The target is a PF06114 domain protein.

Target sequence: MESLELKDKVNILGTEYSIKRQKEKETPKLEHADGICEFYSKEIVIDDFEPIPRTVANPNLYKKKVLRHEIVHAFLYESGLDVNSEWARNEEIVDWIALQAPKLQKAFEEAGCL

Starting binder sequence: NSEEYKEKMYNKMMKDLKPLKEVAKAEPDKEIREGYKMLLILPGLFLLMKREQAGNKEGAEEVREFLAEVMEI

Predicted structure:
Amino acid sequence: MESLELKDKVNILGTEYSIKRQKEKETPKLEHADGICEFYSKEIVIDDFEPIPRTVANPNLYKKKVLRHEIVHAFLYESGLDVNSEWARNEEIVDWIALQAPKLQKAFEEAGCL
Amino acid sequence: NSEEYKEKMYNKMMKDLKPLKEVAKAEPDKEIREGYKMLLILPGLFLLMKREQAGNKEGAEEVREFLAEVMEI
Repeated sequence: MESLELKDKVNILGTEYSIKRQKEKETPKLEHADGICEFYSKEIVIDDFEPIPRTVANPNLYKKKVLRHEIVHAFLYESGLDVNSEWARNEEIVDWIALQAPKLQKAFEEAGCL
Repeated sequence: NSEEYKEKMYNKMMKDLKPLKEVAKAEPDKEIREGYKMLLILPGLFLLMKREQAGNKEGAEEVREFLAEVMEI
């Protein structure tokens, strides 16, 4: 099984966010979410759960998707949209963006326009 | 009703995204500017999809024009 290699920080519209992998014991808010984005502390925390093959077929891909979801929240917050717009807090829209972004990135790379 | 709510949301999305296009144009830092472009493109594609699904040809064309401008930033 391939090990998960996440970076420890990311720049969101000029603001640096830290990325941490923690268990529920270390971060109780993870009891009810697979990831969280703390806007005031500029932190993203991903649940580093143990793989359970029968319930999550590819835990590393799932954890990467969770990270993308939280990064989208951070973008929407840092742009000012989150505070002023209900649609920017809509989890369905955020999740759609998180699912589509890698496809768009791959297409740009293949076309050579990054 | 549900259809009225969705249409209000789509109109709000376009209204909110347009000023951010001007912010992106004015941003001198390439990395931050590319961040704004991504933030504009992906919600814009979502909106395009929804307006096409609804048969809103004029709304979809508005989004296509918006996206074309974003790609040139």

All structures and outcomes described here are model predictions, and none comes from an experiment.

What does p.Met13Tyr/p.Ile41Trp/p.Leu42Phe/p.Phe46Leu do to the starting binder, the initial reference? Predicted binding is much weaker. Binder Tyr13 adds target Ile93 and Trp41 reaches target Phe108, while positions 42 and 46 keep their partners. Binder Met9 loses target Ile93, but the contacts do not explain so large a drop.

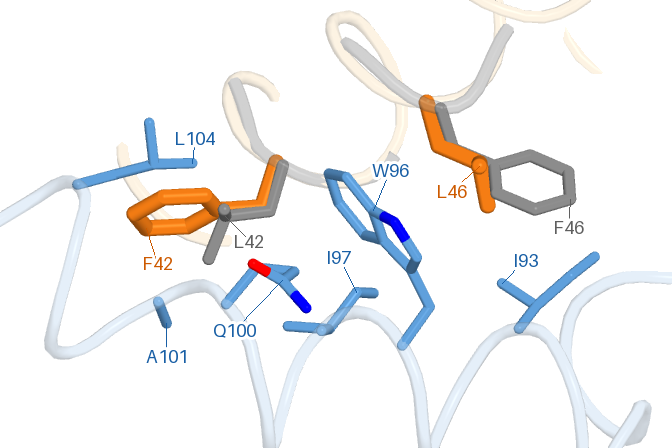
The p.Leu42Phe/p.Phe46Leu sites near target Ile93, Trp96, Ile97 and Leu104, with old side chains gray, new ones orange and target residues blue. Here and below, any dashes link polar atoms that lie close in one sampled model; the description keeps to bonds found in a majority of the models.

How does p.Tyr36Gln/p.Leu45Phe compare with the reference? This candidate is predicted to bind more weakly. Binder Phe45 rests against target Trp96 and Leu104, which leucine only grazes, and Gln36 still meets target Leu13. Polar glutamine may cover that leucine less well than an aromatic ring, though neither mutation is tested alone.

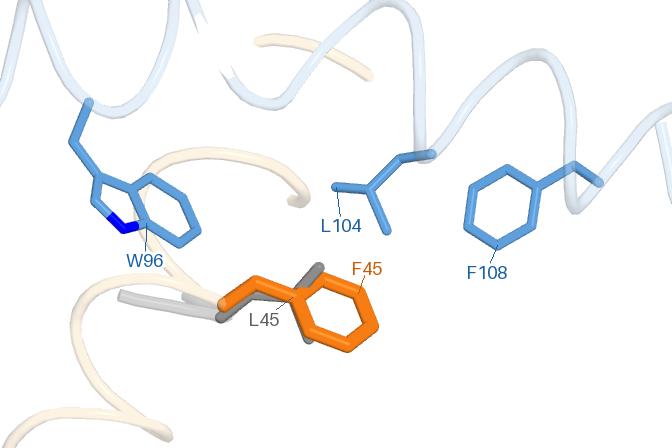
The p.Leu45Phe site with target Trp96, Leu104 and Phe108.

What follows from p.Lys12Arg/p.Asp16Ala/p.Pro43Ala/p.Leu45Thr? Predicted affinity is lower. Binder Asp16 hydrogen-bonds to target Ser85 and Trp87, which an alanine side chain cannot do, and Ala43 gives up proline's packing against target Trp87 and Ile97. These losses probably outweigh the gains, which include binder Thr45 meeting target Trp96 and Leu104.

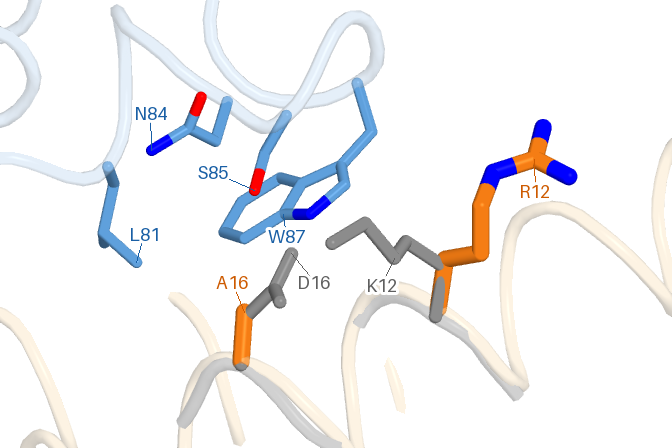
The p.Lys12Arg/p.Asp16Ala sites beside target Leu81, Asn84, Ser85 and Trp87.

How does the complex respond to p.Asp16Tyr/p.Tyr36Leu/p.Pro43Tyr/p.Met49Trp? The mutations are predicted to destabilize it. Binder Tyr43 adds target Leu76 and Ile93, but Tyr16 lacks aspartate's hydrogen bonds, and binder Leu39 comes away from target Phe75 and Leu76. Extra bulk at one spot may cost packing nearby.

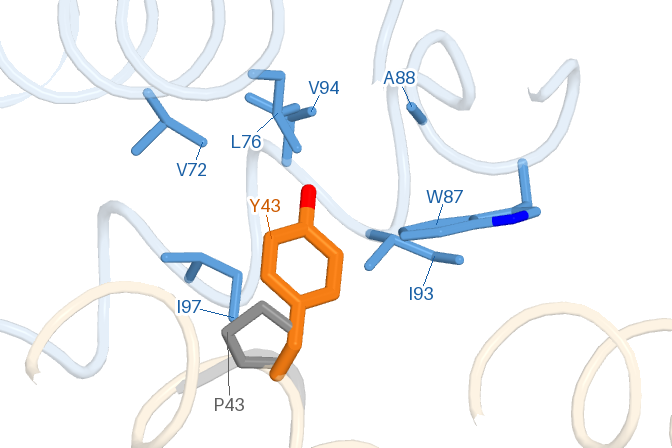
The p.Pro43Tyr site among target Leu76, Trp87, Ile93 and Ile97.

What is the effect of p.Asp16Ile/p.Gly35Val/p.Pro43Ile/p.Met71Val? The set is predicted to diminish binding sharply. The binder cannot be placed reliably, so its new contacts are unknown. Isoleucine cannot reproduce the hydrogen bonds from binder Asp16 to target Ser85 and Trp87, but any of the mutations could contribute.

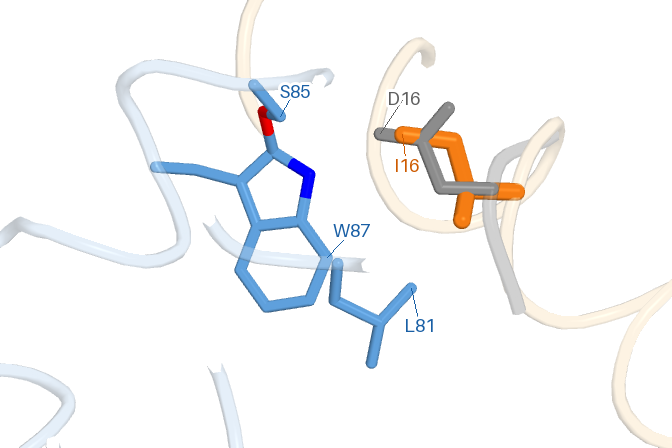
The p.Asp16Ile site with target Leu81, Ser85 and Trp87.

How does a candidate carrying p.Met13Ser/p.Asp16Gln fare? Its predicted affinity is far lower, and no dependable arrangement of the complex emerges. In the reference, binder Met13 and Asp16 both engage target Trp87 from the first helix. Shrinking one and lengthening the other plausibly loosens the hold on that ring.

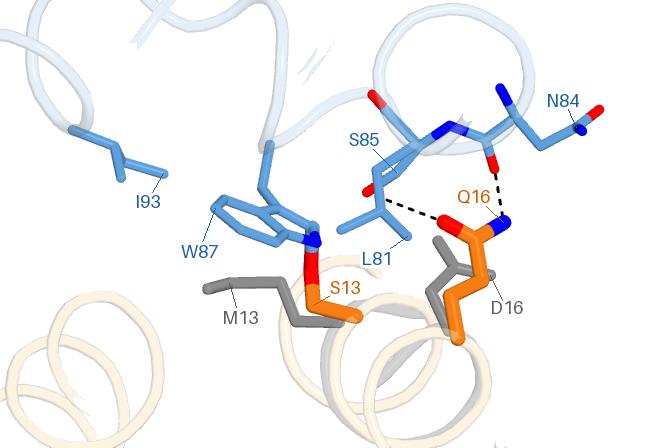
The p.Met13Ser/p.Asp16Gln sites near target Ser85, Trp87 and Ile93.

What happens with p.Leu20Ile/p.Tyr36Asp? The pair is predicted to destabilize the complex severely, leaving the binder's placement uncertain. In the reference, binder Leu20 lies against target Leu81 and binder Tyr36 against target Leu13. A charged aspartate likely suits that greasy surface poorly, although isoleucine's different branching may also matter.

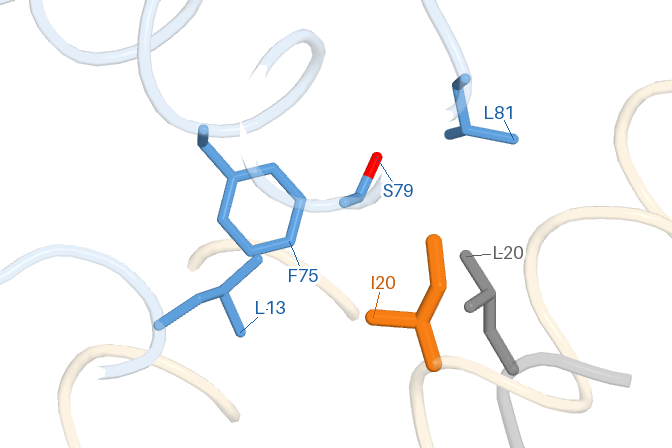
The p.Leu20Ile site with target Leu13, Phe75, Ser79 and Leu81.

Which way does p.Lys12Ala/p.Met13Ile/p.Leu42Glu/p.Phe46Tyr move the prediction? The candidate is predicted to bind more weakly. Binder Ile13 and Tyr46 keep their predecessors' partners. Glu42 loses target Leu104 and puts a charge against nonpolar target Ile97 and Ala101, where shedding its surrounding water is probably costly.

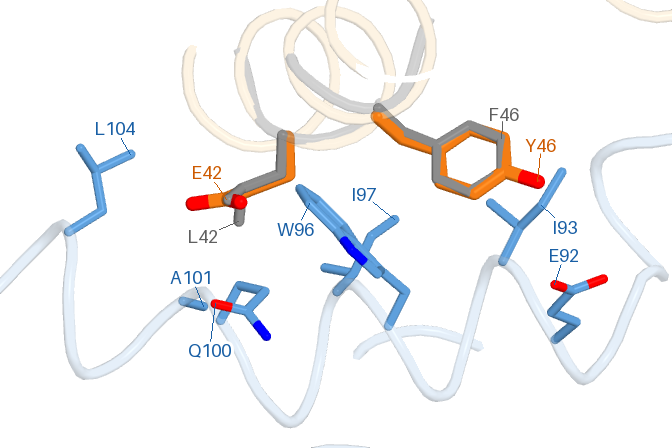
The p.Leu42Glu/p.Phe46Tyr sites near target Ile93, Trp96, Ile97 and Ala101.

What comes of p.Asp16Glu/p.Leu45Val/p.Phe46Met/p.Met49Gln? Predicted binding is weaker. Binder Glu16 preserves the hydrogen bonds to target Ser85 and Trp87 but not aspartate's packing. Binder Gln49 only brushes target Trp96, and Pro43 loses target Trp87. Thinner coverage of these tryptophans may be responsible.

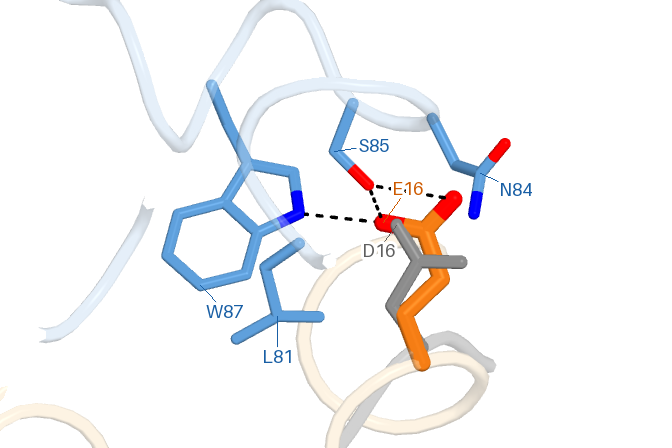
The p.Asp16Glu site beside target Leu81, Asn84, Ser85 and Trp87.

How does p.Pro43Leu/p.Phe46Tyr affect the binder? It is predicted to boost binding, and this candidate becomes the reference. Binder Leu43 keeps target Trp87 and Ile97 and also reaches target Leu76, while Tyr46 stays on target Ile93 and Trp96. Binder Lys50 gains a salt bridge with target Glu92, and binder Leu20 and Tyr36 pick up target Ser79. Some packing is lost, including that of binder Leu39 on target Leu76 and binder Leu42 on target Leu104. Leucine may fill the hydrophobic site and suit the helix better than proline, but its share cannot be separated from tyrosine's.

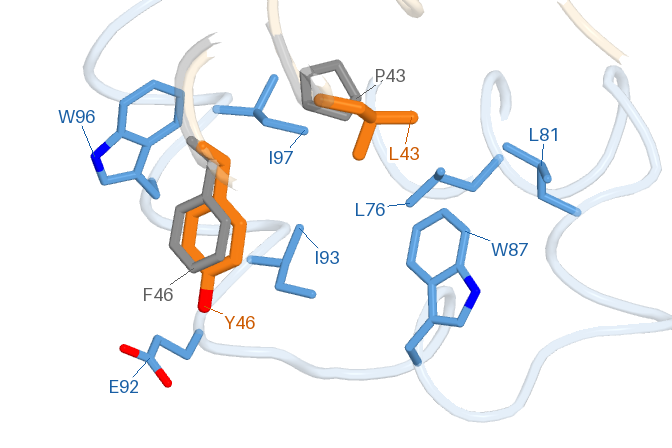
The p.Pro43Leu/p.Phe46Tyr sites among target Leu76, Trp87, Glu92, Ile93, Trp96 and Ile97.

Against this new reference, what does p.Ile32Phe/p.Leu43Ala do? Predicted affinity is much lower. Binder Phe32 meets target Leu13 and Gly14 as isoleucine does, whereas Ala43 loses target Leu76 and Trp87 and scarcely reaches Ile97. A gap at the center of the interface is the likely cause, despite new packing by binder Met38 on target Leu104 and Phe108.

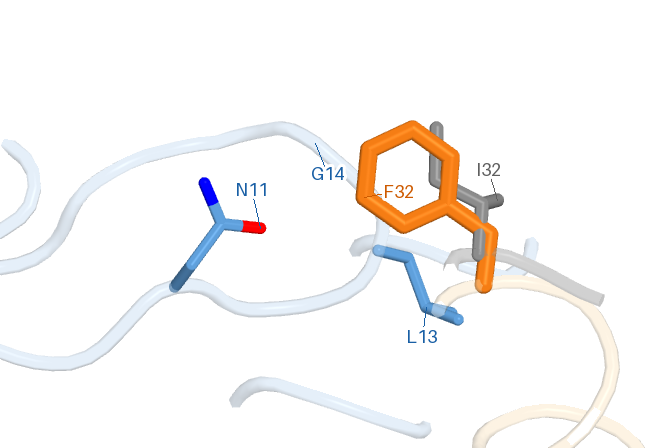
The p.Ile32Phe site with target Asn11, Leu13 and Gly14.

Where does p.Ile32Val/p.Tyr36His/p.Leu39Tyr/p.Tyr46Leu leave the complex? The combination is predicted to destabilize it. Binder Val32 loses target Gly14, His36 loses target Ser79, and Tyr39 trades target Phe75 for Leu13, Ser79 and Leu81. Binder Leu46 keeps tyrosine's partners, but Leu43 parts from target Leu76. The larger ring at 39 may unsettle its neighbors.

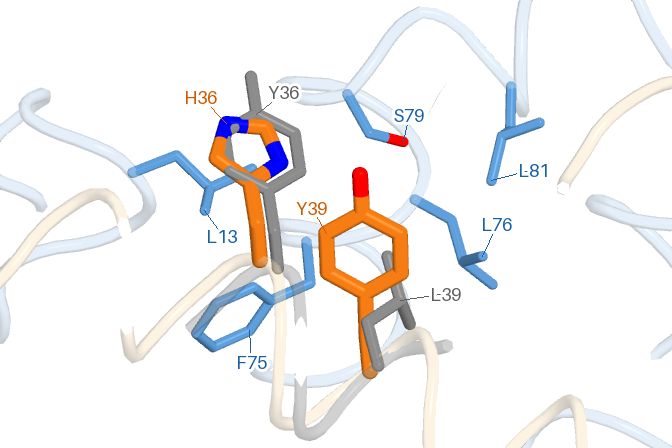
The p.Tyr36His/p.Leu39Tyr sites near target Leu13, Phe75, Ser79 and Leu81.

What results from p.Leu20Ala/p.Leu39Val? This candidate is predicted to bind far more weakly. Binder Ala20 keeps target Leu81 but loses Ser79, Val39 stays on target Phe75, and binder Leu17 leaves target Trp87. Shorter side chains may pack more loosely here, though with contacts also gained elsewhere, the size of the drop is only partly explained.

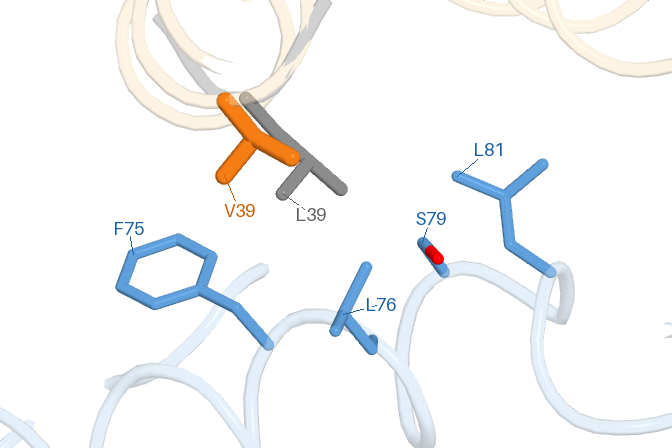
The p.Leu39Val site with target Phe75, Leu76, Ser79 and Leu81.

How does p.Glu34Phe/p.Leu42Ala/p.Met71Phe/p.Glu72Ala compare? Predicted binding is stronger, and all these mutations pass into the reference. Binder Phe34 meets target Leu114 and Phe71 meets target Phe108, where the old side chains make no lasting contact. Binder Met38 and Ile41 also settle against target Leu114 and Phe108, respectively, and binder Lys37 hydrogen-bonds to the backbone of target Leu114. Ala42 keeps target Ile97 but loses Ala101, and position 72 stays off the interface. Wider hydrophobic coverage of the target's C-terminal end probably helps, though no single mutation can be credited.

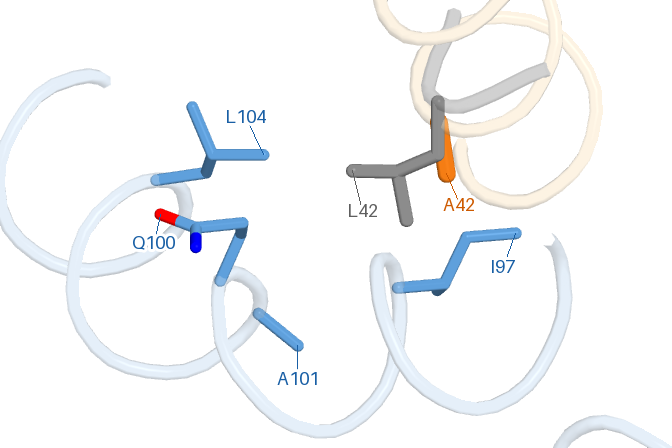
The p.Leu42Ala site beside target Ile97, Gln100, Ala101 and Leu104.

What does p.Tyr5Met/p.Phe71Lys change? It is predicted to diminish binding. Binder Lys71 does not hold target Phe108 as phenylalanine does, and binder Lys37 loses its hydrogen bond to target Leu114. Since binder Tyr5 only skims target Glu86 in the reference, the lost aromatic contact at 71 is the likelier cause.

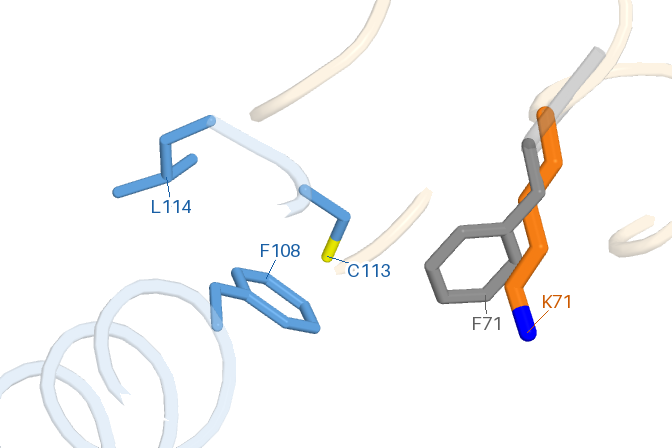
The p.Phe71Lys site with target Phe108, Cys113 and Leu114.

How does the binder fare with p.Asp16Leu/p.Lys37Asp? Predicted affinity is far lower. Binder Leu16 still touches target Trp87 but has no hydrogen bonds to it or to target Ser85. Asp37 loses the bond to target Leu114, whose terminal carboxylate may repel it. Binder Lys12 and Leu17 also leave target Trp87, and Met38 leaves target Leu114, suggesting that the polar contacts steady nearby packing.

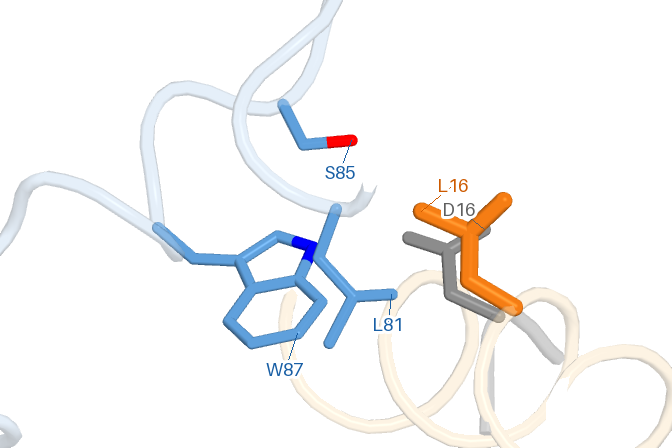
The p.Asp16Leu site near target Leu81, Ser85 and Trp87.

The best design overall carries p.Glu34Phe/p.Leu42Ala/p.Pro43Leu/p.Phe46Tyr/p.Met71Phe/p.Glu72Ala. It is predicted to bind far more tightly than the starting binder, and its interface is modelled with confidence.

Final binder sequence: NSEEYKEKMYNKMMKDLKPLKEVAKAEPDKEIRFGYKMLLIALGLYLLMKREQAGNKEGAEEVREFLAEVFAI

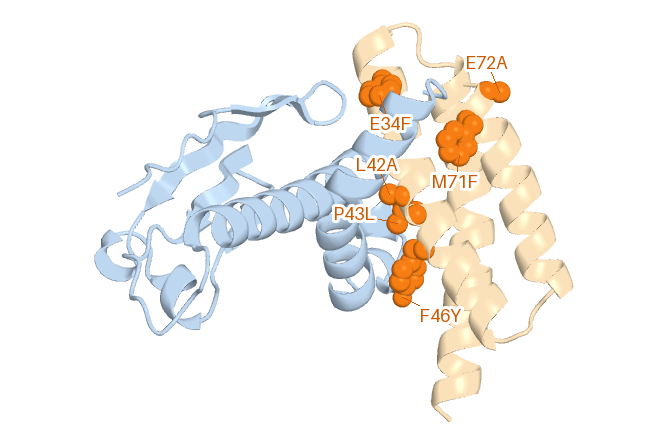
The whole final complex, with the target pale blue, the binder pale orange and side chains that differ from the start as orange spheres.

Against this target, the predictions favor a broad hydrophobic face secured by polar contacts, although every candidate combines mutations, so single-position preferences are inferences. On the binder's first helix, Met9, Lys12, Met13 and Leu17 surround target Trp87, and Asp16 hydrogen-bonds to target Ser85 and Trp87. Every candidate replacing that aspartate, even with glutamate, has weaker predicted binding.

At the center, the predictions favor leucine at binder position 43, against target Leu76, Trp87 and Ile97, and a small or medium nonpolar residue at 42. An aromatic ring at 46 and methionine at 49 cover target Trp96, while binder Lys50 pairs with target Glu92. On one flank, binder Leu20 and Leu39 cover target Phe75, Ser79 and Leu81, and binder Ile32 and Tyr36 cover target Leu13. On the other, binder Phe34, Met38, Ile41 and Phe71 cover target Phe108 and Leu114, with binder Lys37 donating a hydrogen bond.

The predictions disfavor binders with acidic residues at 36, 37 or 42, lysine at 71, shortened side chains at 20 and 39, or alanine, tyrosine or isoleucine at 43.